# Nanobody design against Zinc finger BED domain-containing protein 5

Target sequence: MHQDIPENLKTLPLSDSTVKRRIDEMAVNIEKNLISILQNSSFSMQLDESTLADNNALLMACVHYFDENNTLQEEMLFAIKLITDTRGLSIFNIVKSYFTKNNIPLNNIVACLLMKHHQW

Starting nanobody, numbered sequentially along the chain like the target: QVQLQESGGGLVQAGGSLRLSCAASGSTDSIFQSGWYRQAPGKEREFVAAIVDDGSTNYADSVKGRFTISRDNAKNTVYLQMNSLKPEDTAVYYCAVSLMGRLYRAYWGQGTQVTVSS

Predicted complex (target, then binder):
Amino acid sequence: MHQDIPENLKTLPLSDSTVKRRIDEMAVNIEKNLISILQNSSFSMQLDESTLADNNALLMACVHYFDENNTLQEEMLFAIKLITDTRGLSIFNIVKSYFTKNNIPLNNIVACLLMKHHQW
Amino acid sequence: QVQLQESGGGLVQAGGSLRLSCAASGSTDSIFQSGWYRQAPGKEREFVAAIVDDGSTNYADSVKGRFTISRDNAKNTVYLQMNSLKPEDTAVYYCAVSLMGRLYRAYWGQGTQVTVSS
């Protein structure tokens, strides 16, 4: 590997912020499609909370639903790096706010499981 | 992408007050939680206060009753009102925001110094 390899990055037409913006746009489109499914069908949800290296918690929400072919699908719905404490009440309010913002009826949830992961 | 601009730090005598501000710009619609951390020299960064999109708030025990976090949605700005300041509150205060979505992201400000003299 040559010492001049960093110069090749100067010829790329895309900035770091441009790449991040395009990735975010793709993620929004995938999320919108999943939200539409969850607005119109029953699903179960699993919430996983883990502690990151910087002592912040990560809350990840995954959903399970049957598609039009009766095939069980598992999809990550959202994740969020929690700034607040990780008590279950705060997590419920975060989840409820997400569903309210995206017009997903809470009644479509047929089961919900919360998993907490310790870092030893 | 979110950019954070902190302001309001400075030097104050014990018992005094300061108000910190954190203005957010860029793709702010995805911000779900905003908050403040602080780090004193030689110590680990510690949680101070946070506010969620629905208006609910949380505080560290060491600041309850003295500090108040609030948000102005029209300005995309989060405030930390710090009253009854103590020398132990001396630290660099960092604003943080967390985005919710399939690609979660968190952003930190550069920090603002708060110094409380005896």

All structures and binding effects here were inferred by computation, not observed.

## CDR loops and the target's 79–84 stretch

The first mutant combined D to H at position 54, V to M at 97, S to L at 98 and Y to W at 104. The predicted effect on binding, judged against the starting design, was a large reduction. Binder S98 had hydrogen-bonded to the target K81 backbone, which leucine's side chain cannot do. The mutant could not be placed reliably, however, and no edit could be singled out.

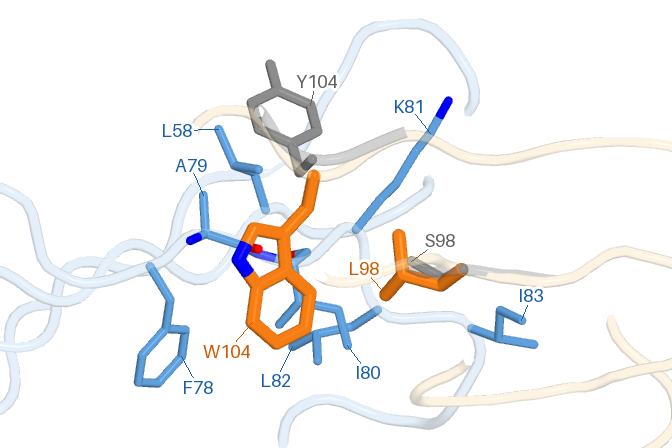
Y to W at 104 and S to L at 98, overlaid on the earlier pose near target L58 and A79–I83, with old side chains gray, new ones orange and target residues blue. Here and below, any dashes link polar atoms that lie close in one sampled model; a bond that most other predictions lack is treated as absent in the text.

Introduced into CDR1, Q to E at position 33 improved predicted affinity and gave a new running best. Glutamine had touched target I83 and bonded to its backbone. Glutamate extended the contact to target L82 and T84 and also bonded to the T84 backbone, plausibly because a carboxylate accepts hydrogen bonds well from backbone NH groups.

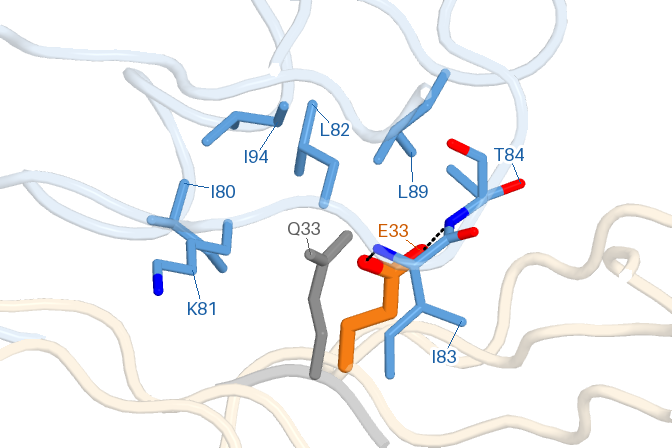
Q to E at 33, with target L82, I83 and T84.

For Y to M at position 104, predicted affinity was heavily compromised. Methionine kept tyrosine's contacts with target L58 and A79 and added I80 and K81, while binder A50 and N58 lost contacts with target T84. Touching more residues evidently did not make up for the tyrosine, whose rigid ring may steady CDR3.

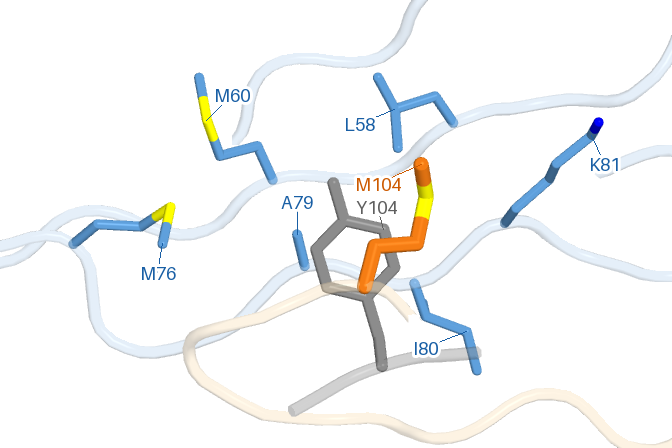
Y to M at 104, with target L58 and A79–K81.

## CDR3 and the edge of CDR2

The next mutant carried L to G at position 99. The computed verdict was an equivalent binder, and the running best stayed. Both residues only grazed target A79 and I80, suggesting that leucine's bulk contributed little.

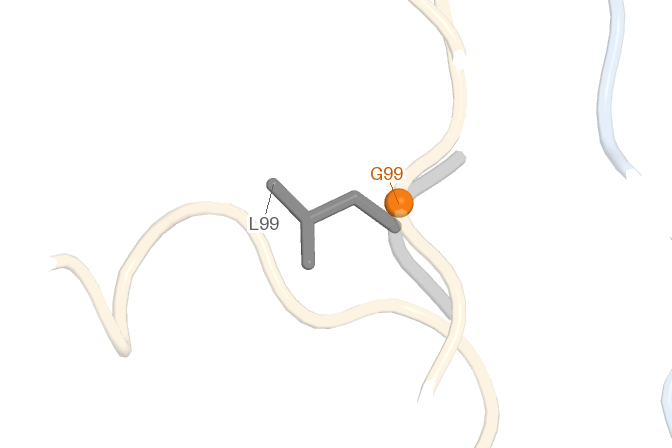
L to G at 99, with no target residue close enough to draw.

The modelled effect of L to F at position 103, against the running best, was a large reduction in binding. Leucine had rested against target D24, whereas phenylalanine met A27, and binder E33 and A50 lost packing with target T84. The larger ring may have fitted poorly against the target helix and shifted the binder.

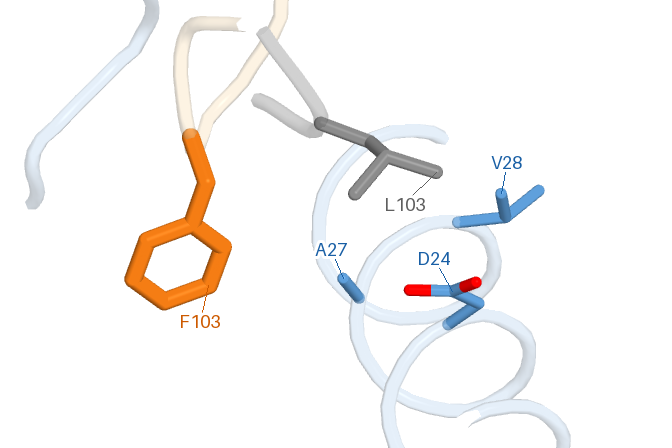
L to F at 103, with target D24, A27 and V28.

In CDR2, N to G at position 58 conserved predicted affinity and was not kept. Asparagine had touched and hydrogen-bonded to target T84, while glycine made no lasting contact, so that bond appeared dispensable.

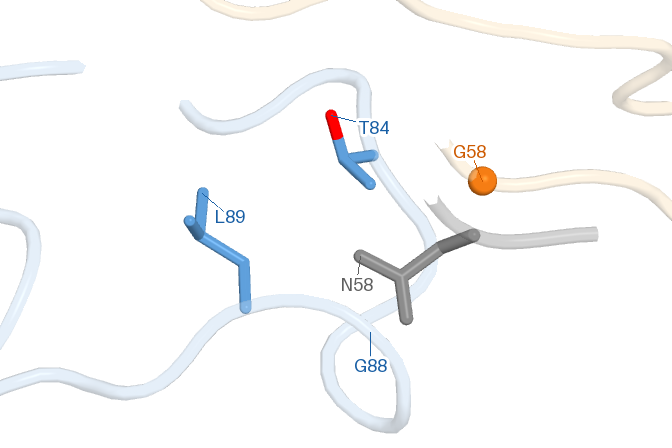
N to G at 58, with target T84, G88 and L89.

With V to F at position 97, S to K at 98, R to T at 102 and Y to F at 104, predicted affinity was severely compromised. Binder R102 had lain against target I30, E31 and M76 and formed a salt bridge with E75. Short, uncharged threonine was unlikely to replace that, but no dependable binding mode emerged to separate the edits.

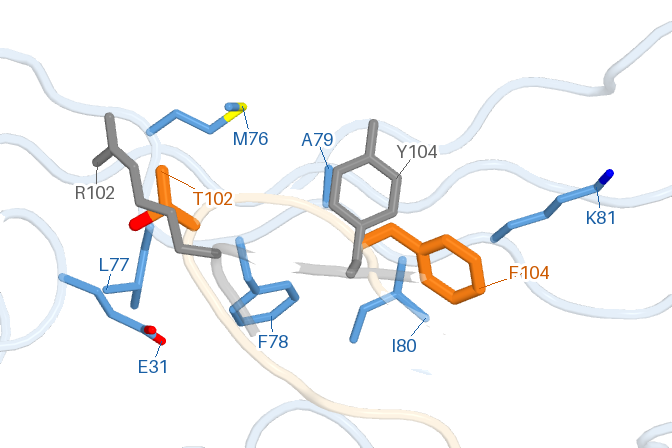
R to T at 102 and Y to F at 104, with target E31 and M76–K81.

Another mutant carried only Y to R at position 104. The computed verdict was a greatly impaired binder, whose position on the target was uncertain. Tyrosine had covered nonpolar target L58 and A79. As with methionine, a flexible chain seemed a poor substitute, and this one also brought positive charge near target K81.

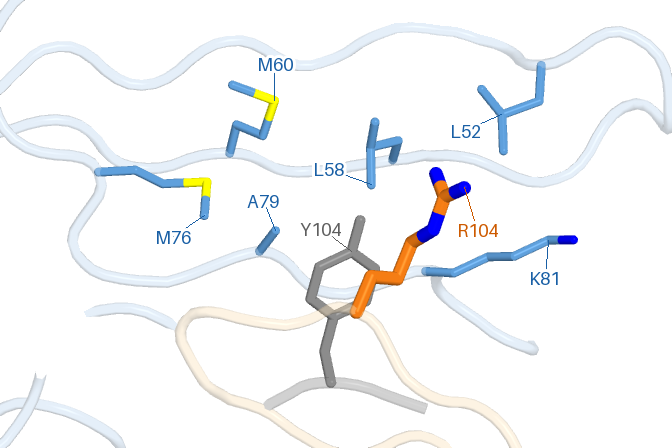
Y to R at 104, with target L58, A79 and K81.

The predicted effect of combining D to E at position 53, N to M at 58, S to Y at 98 and M to V at 100 was a large reduction in binding. Binder M100 had reached target F78, I80 and Y98, a hydrophobic patch that valine may be too short to fill, and tyrosine put bulk in place of the small binder S98. Without a trustworthy model of the complex, the cause remained open.

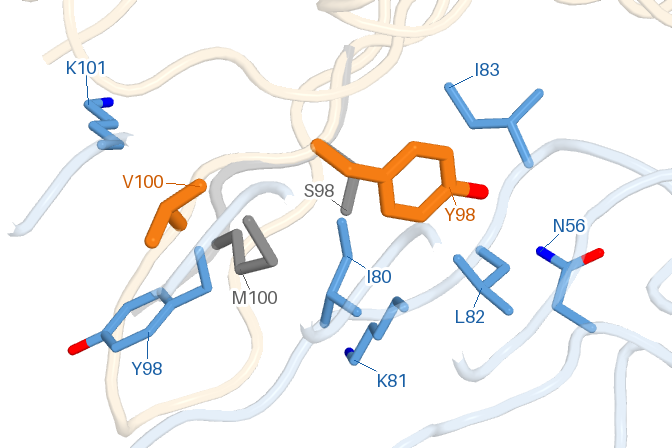
M to V at 100 and S to Y at 98, overlaid on the earlier pose near target I80–I83 and Y98.

Together, E to F at position 33, M to F at 100, R to N at 102 and R to N at 105 sharply lowered predicted affinity. They removed the side chains that had bonded to the target backbone at I83 and T84 and formed salt bridges with target E75 and D24. The complex could not be modelled with confidence, and no single loss could be blamed.

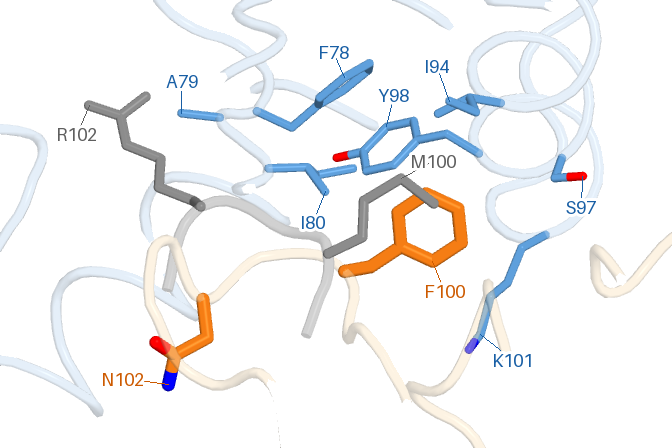
M to F at 100 and R to N at 102, with target F78–I80, I94 and Y98.

For L to N at position 103, predicted affinity was essentially unaltered, so leucine stayed. Asparagine kept the contact with target D24 and added a hydrogen bond to it. Set beside the phenylalanine result, this suggested that size mattered more here than polarity.

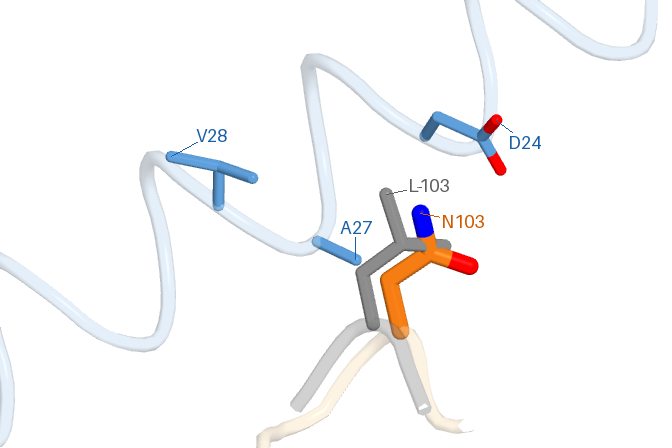
L to N at 103, with target D24, A27 and V28.

## CDR1, CDR3 and the target helices

The following mutant carried S to N at position 30. The computed verdict was an improved binder, which became the running best. Serine had only brushed target K101, whereas the longer asparagine hydrogen-bonded to it, a likely source of the gain. Target T84 also traded a hydrogen bond from binder N58 for one from binder E33.

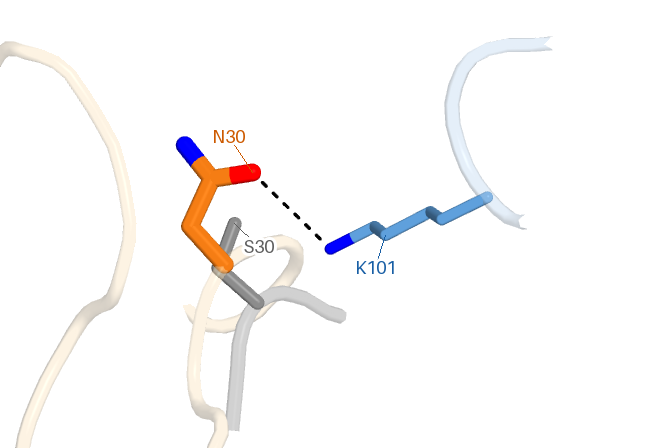
S to N at 30, with target K101.

The modelled effect of F to Y at position 32, M to I at 100, R to L at 102 and Y to E at 104 was a reduction in binding. Binder positions 32 and 100 kept their partners. Leucine at 102 lost the salt bridge to target E75 and the bond to the M76 backbone, and glutamate at 104 lost target L58. Either could have contributed.

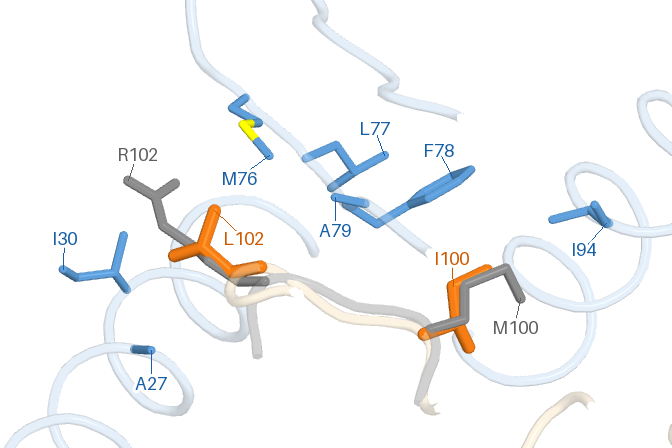
R to L at 102 and M to I at 100, with target A27, I30, M76 and F78.

Introduced together, F to Y at position 32, N to T at 58, L to E at 99 and R to K at 102 improved predicted affinity, and all were carried forward. Binder Y32 left target I80 and L82, lay along I94, S97, Y98 and K101, and hydrogen-bonded to target N102. Binder K102 gave up the salt bridge to target E75 but kept the bond to the M76 backbone. Binder T58 still touched target T84, and binder E99 remained peripheral. The gain could not be assigned to one edit.

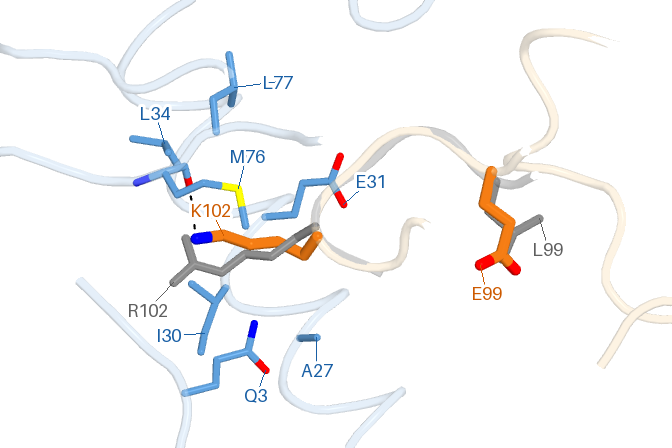
R to K at 102 and L to E at 99, with target A27, E31 and M76.

For E to K at position 99, predicted affinity was heavily compromised. Neither residue did more than skim target A79 and I80, so direct contacts did not explain it. Since leucine, glycine and glutamate had been tolerated, positive charge may have been the problem.

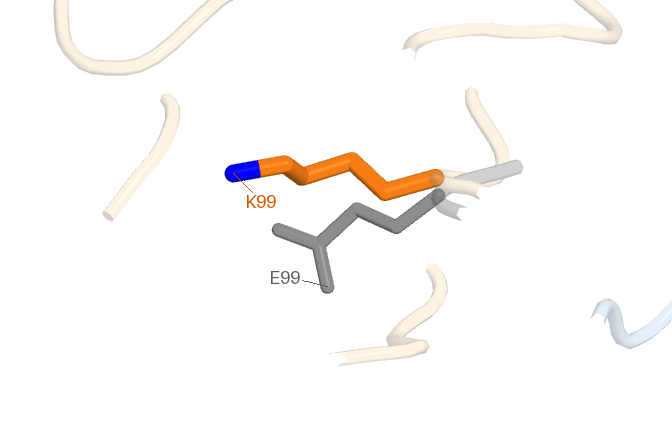
E to K at 99, with no target residue close enough to draw.

## CDR2 and CDR3 side chains facing the helices

A further mutant carried D to N at position 54. The computed verdict was an equivalent binder, and it was not adopted. Aspartate had grazed target N93 and S97, and asparagine settled against S97, so the charge seemed to matter little.

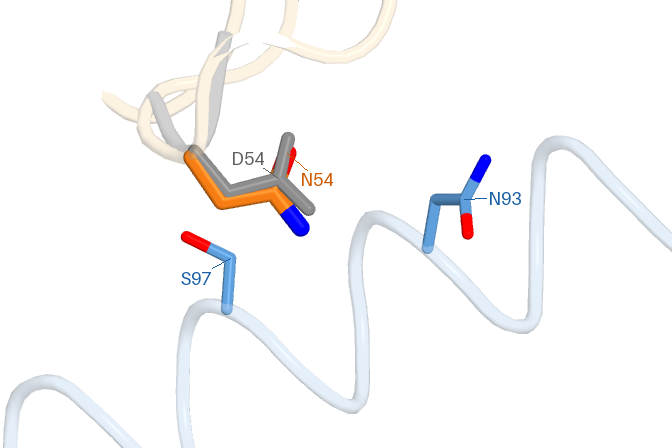
D to N at 54, with target N93 and S97.

The predicted effect of K to L at position 102, against the running best, was a reduction in binding. Leucine kept the contacts with target A27, E31 and M76 and added I30, but lost the hydrogen bond to the M76 backbone. Both arginine and lysine had made that bond, suggesting that a long hydrogen-bond donor suited this site better than extra nonpolar contact.

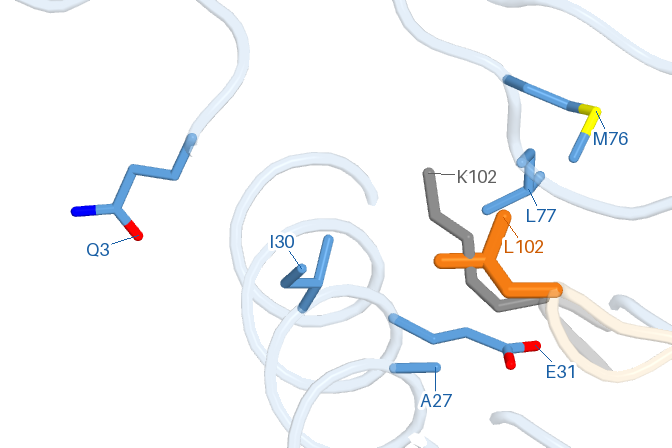
K to L at 102, with target A27, I30, E31 and M76.

## The whole interface

The best design overall carried S to N at 30, F to Y at 32, Q to E at 33, N to T at 58, L to E at 99 and R to K at 102. It was predicted to bind far better than the start, with a confidently modelled interface.

Final sequence: QVQLQESGGGLVQAGGSLRLSCAASGSTDNIYESGWYRQAPGKEREFVAAIVDDGSTTYADSVKGRFTISRDNAKNTVYLQMNSLKPEDTAVYYCAVSEMGKLYRAYWGQGTQVTVSS

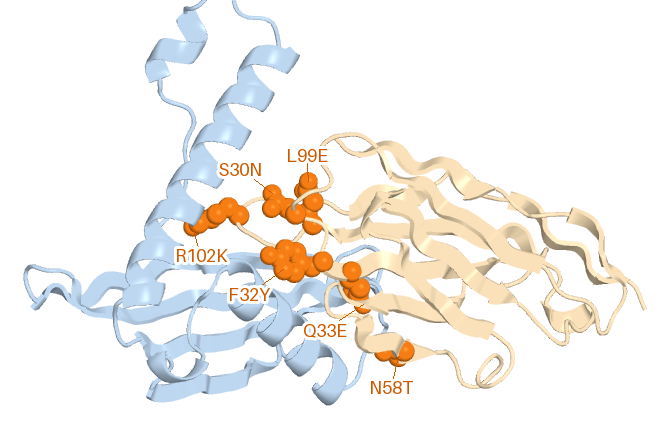
The final complex, with the target pale blue, the binder pale orange and side chains that differ from the start as orange spheres.

The predictions favored a binder that gripped the target's 76–84 stretch through its backbone. Glutamate at binder position 33 bonded to target I83 and T84, and lysine or arginine at 102 bonded to target M76. Binder Y37, S98 and G101 added bonds to the target backbone, M100 covered the hydrophobic patch at target F78, I80, I94 and Y98, and R105 paired with target D24, although none of these was tested alone.

The predictions also favored tyrosine at binder position 104, over target L58 and A79, and a medium-sized residue at 103. Near target K101 and N102 they favored asparagine at binder position 30 and, with less certainty, tyrosine at 32. Binder positions 54 and 58 looked permissive. The predictions argued against methionine or arginine at 104, phenylalanine at 103, leucine at 102 and lysine at 99.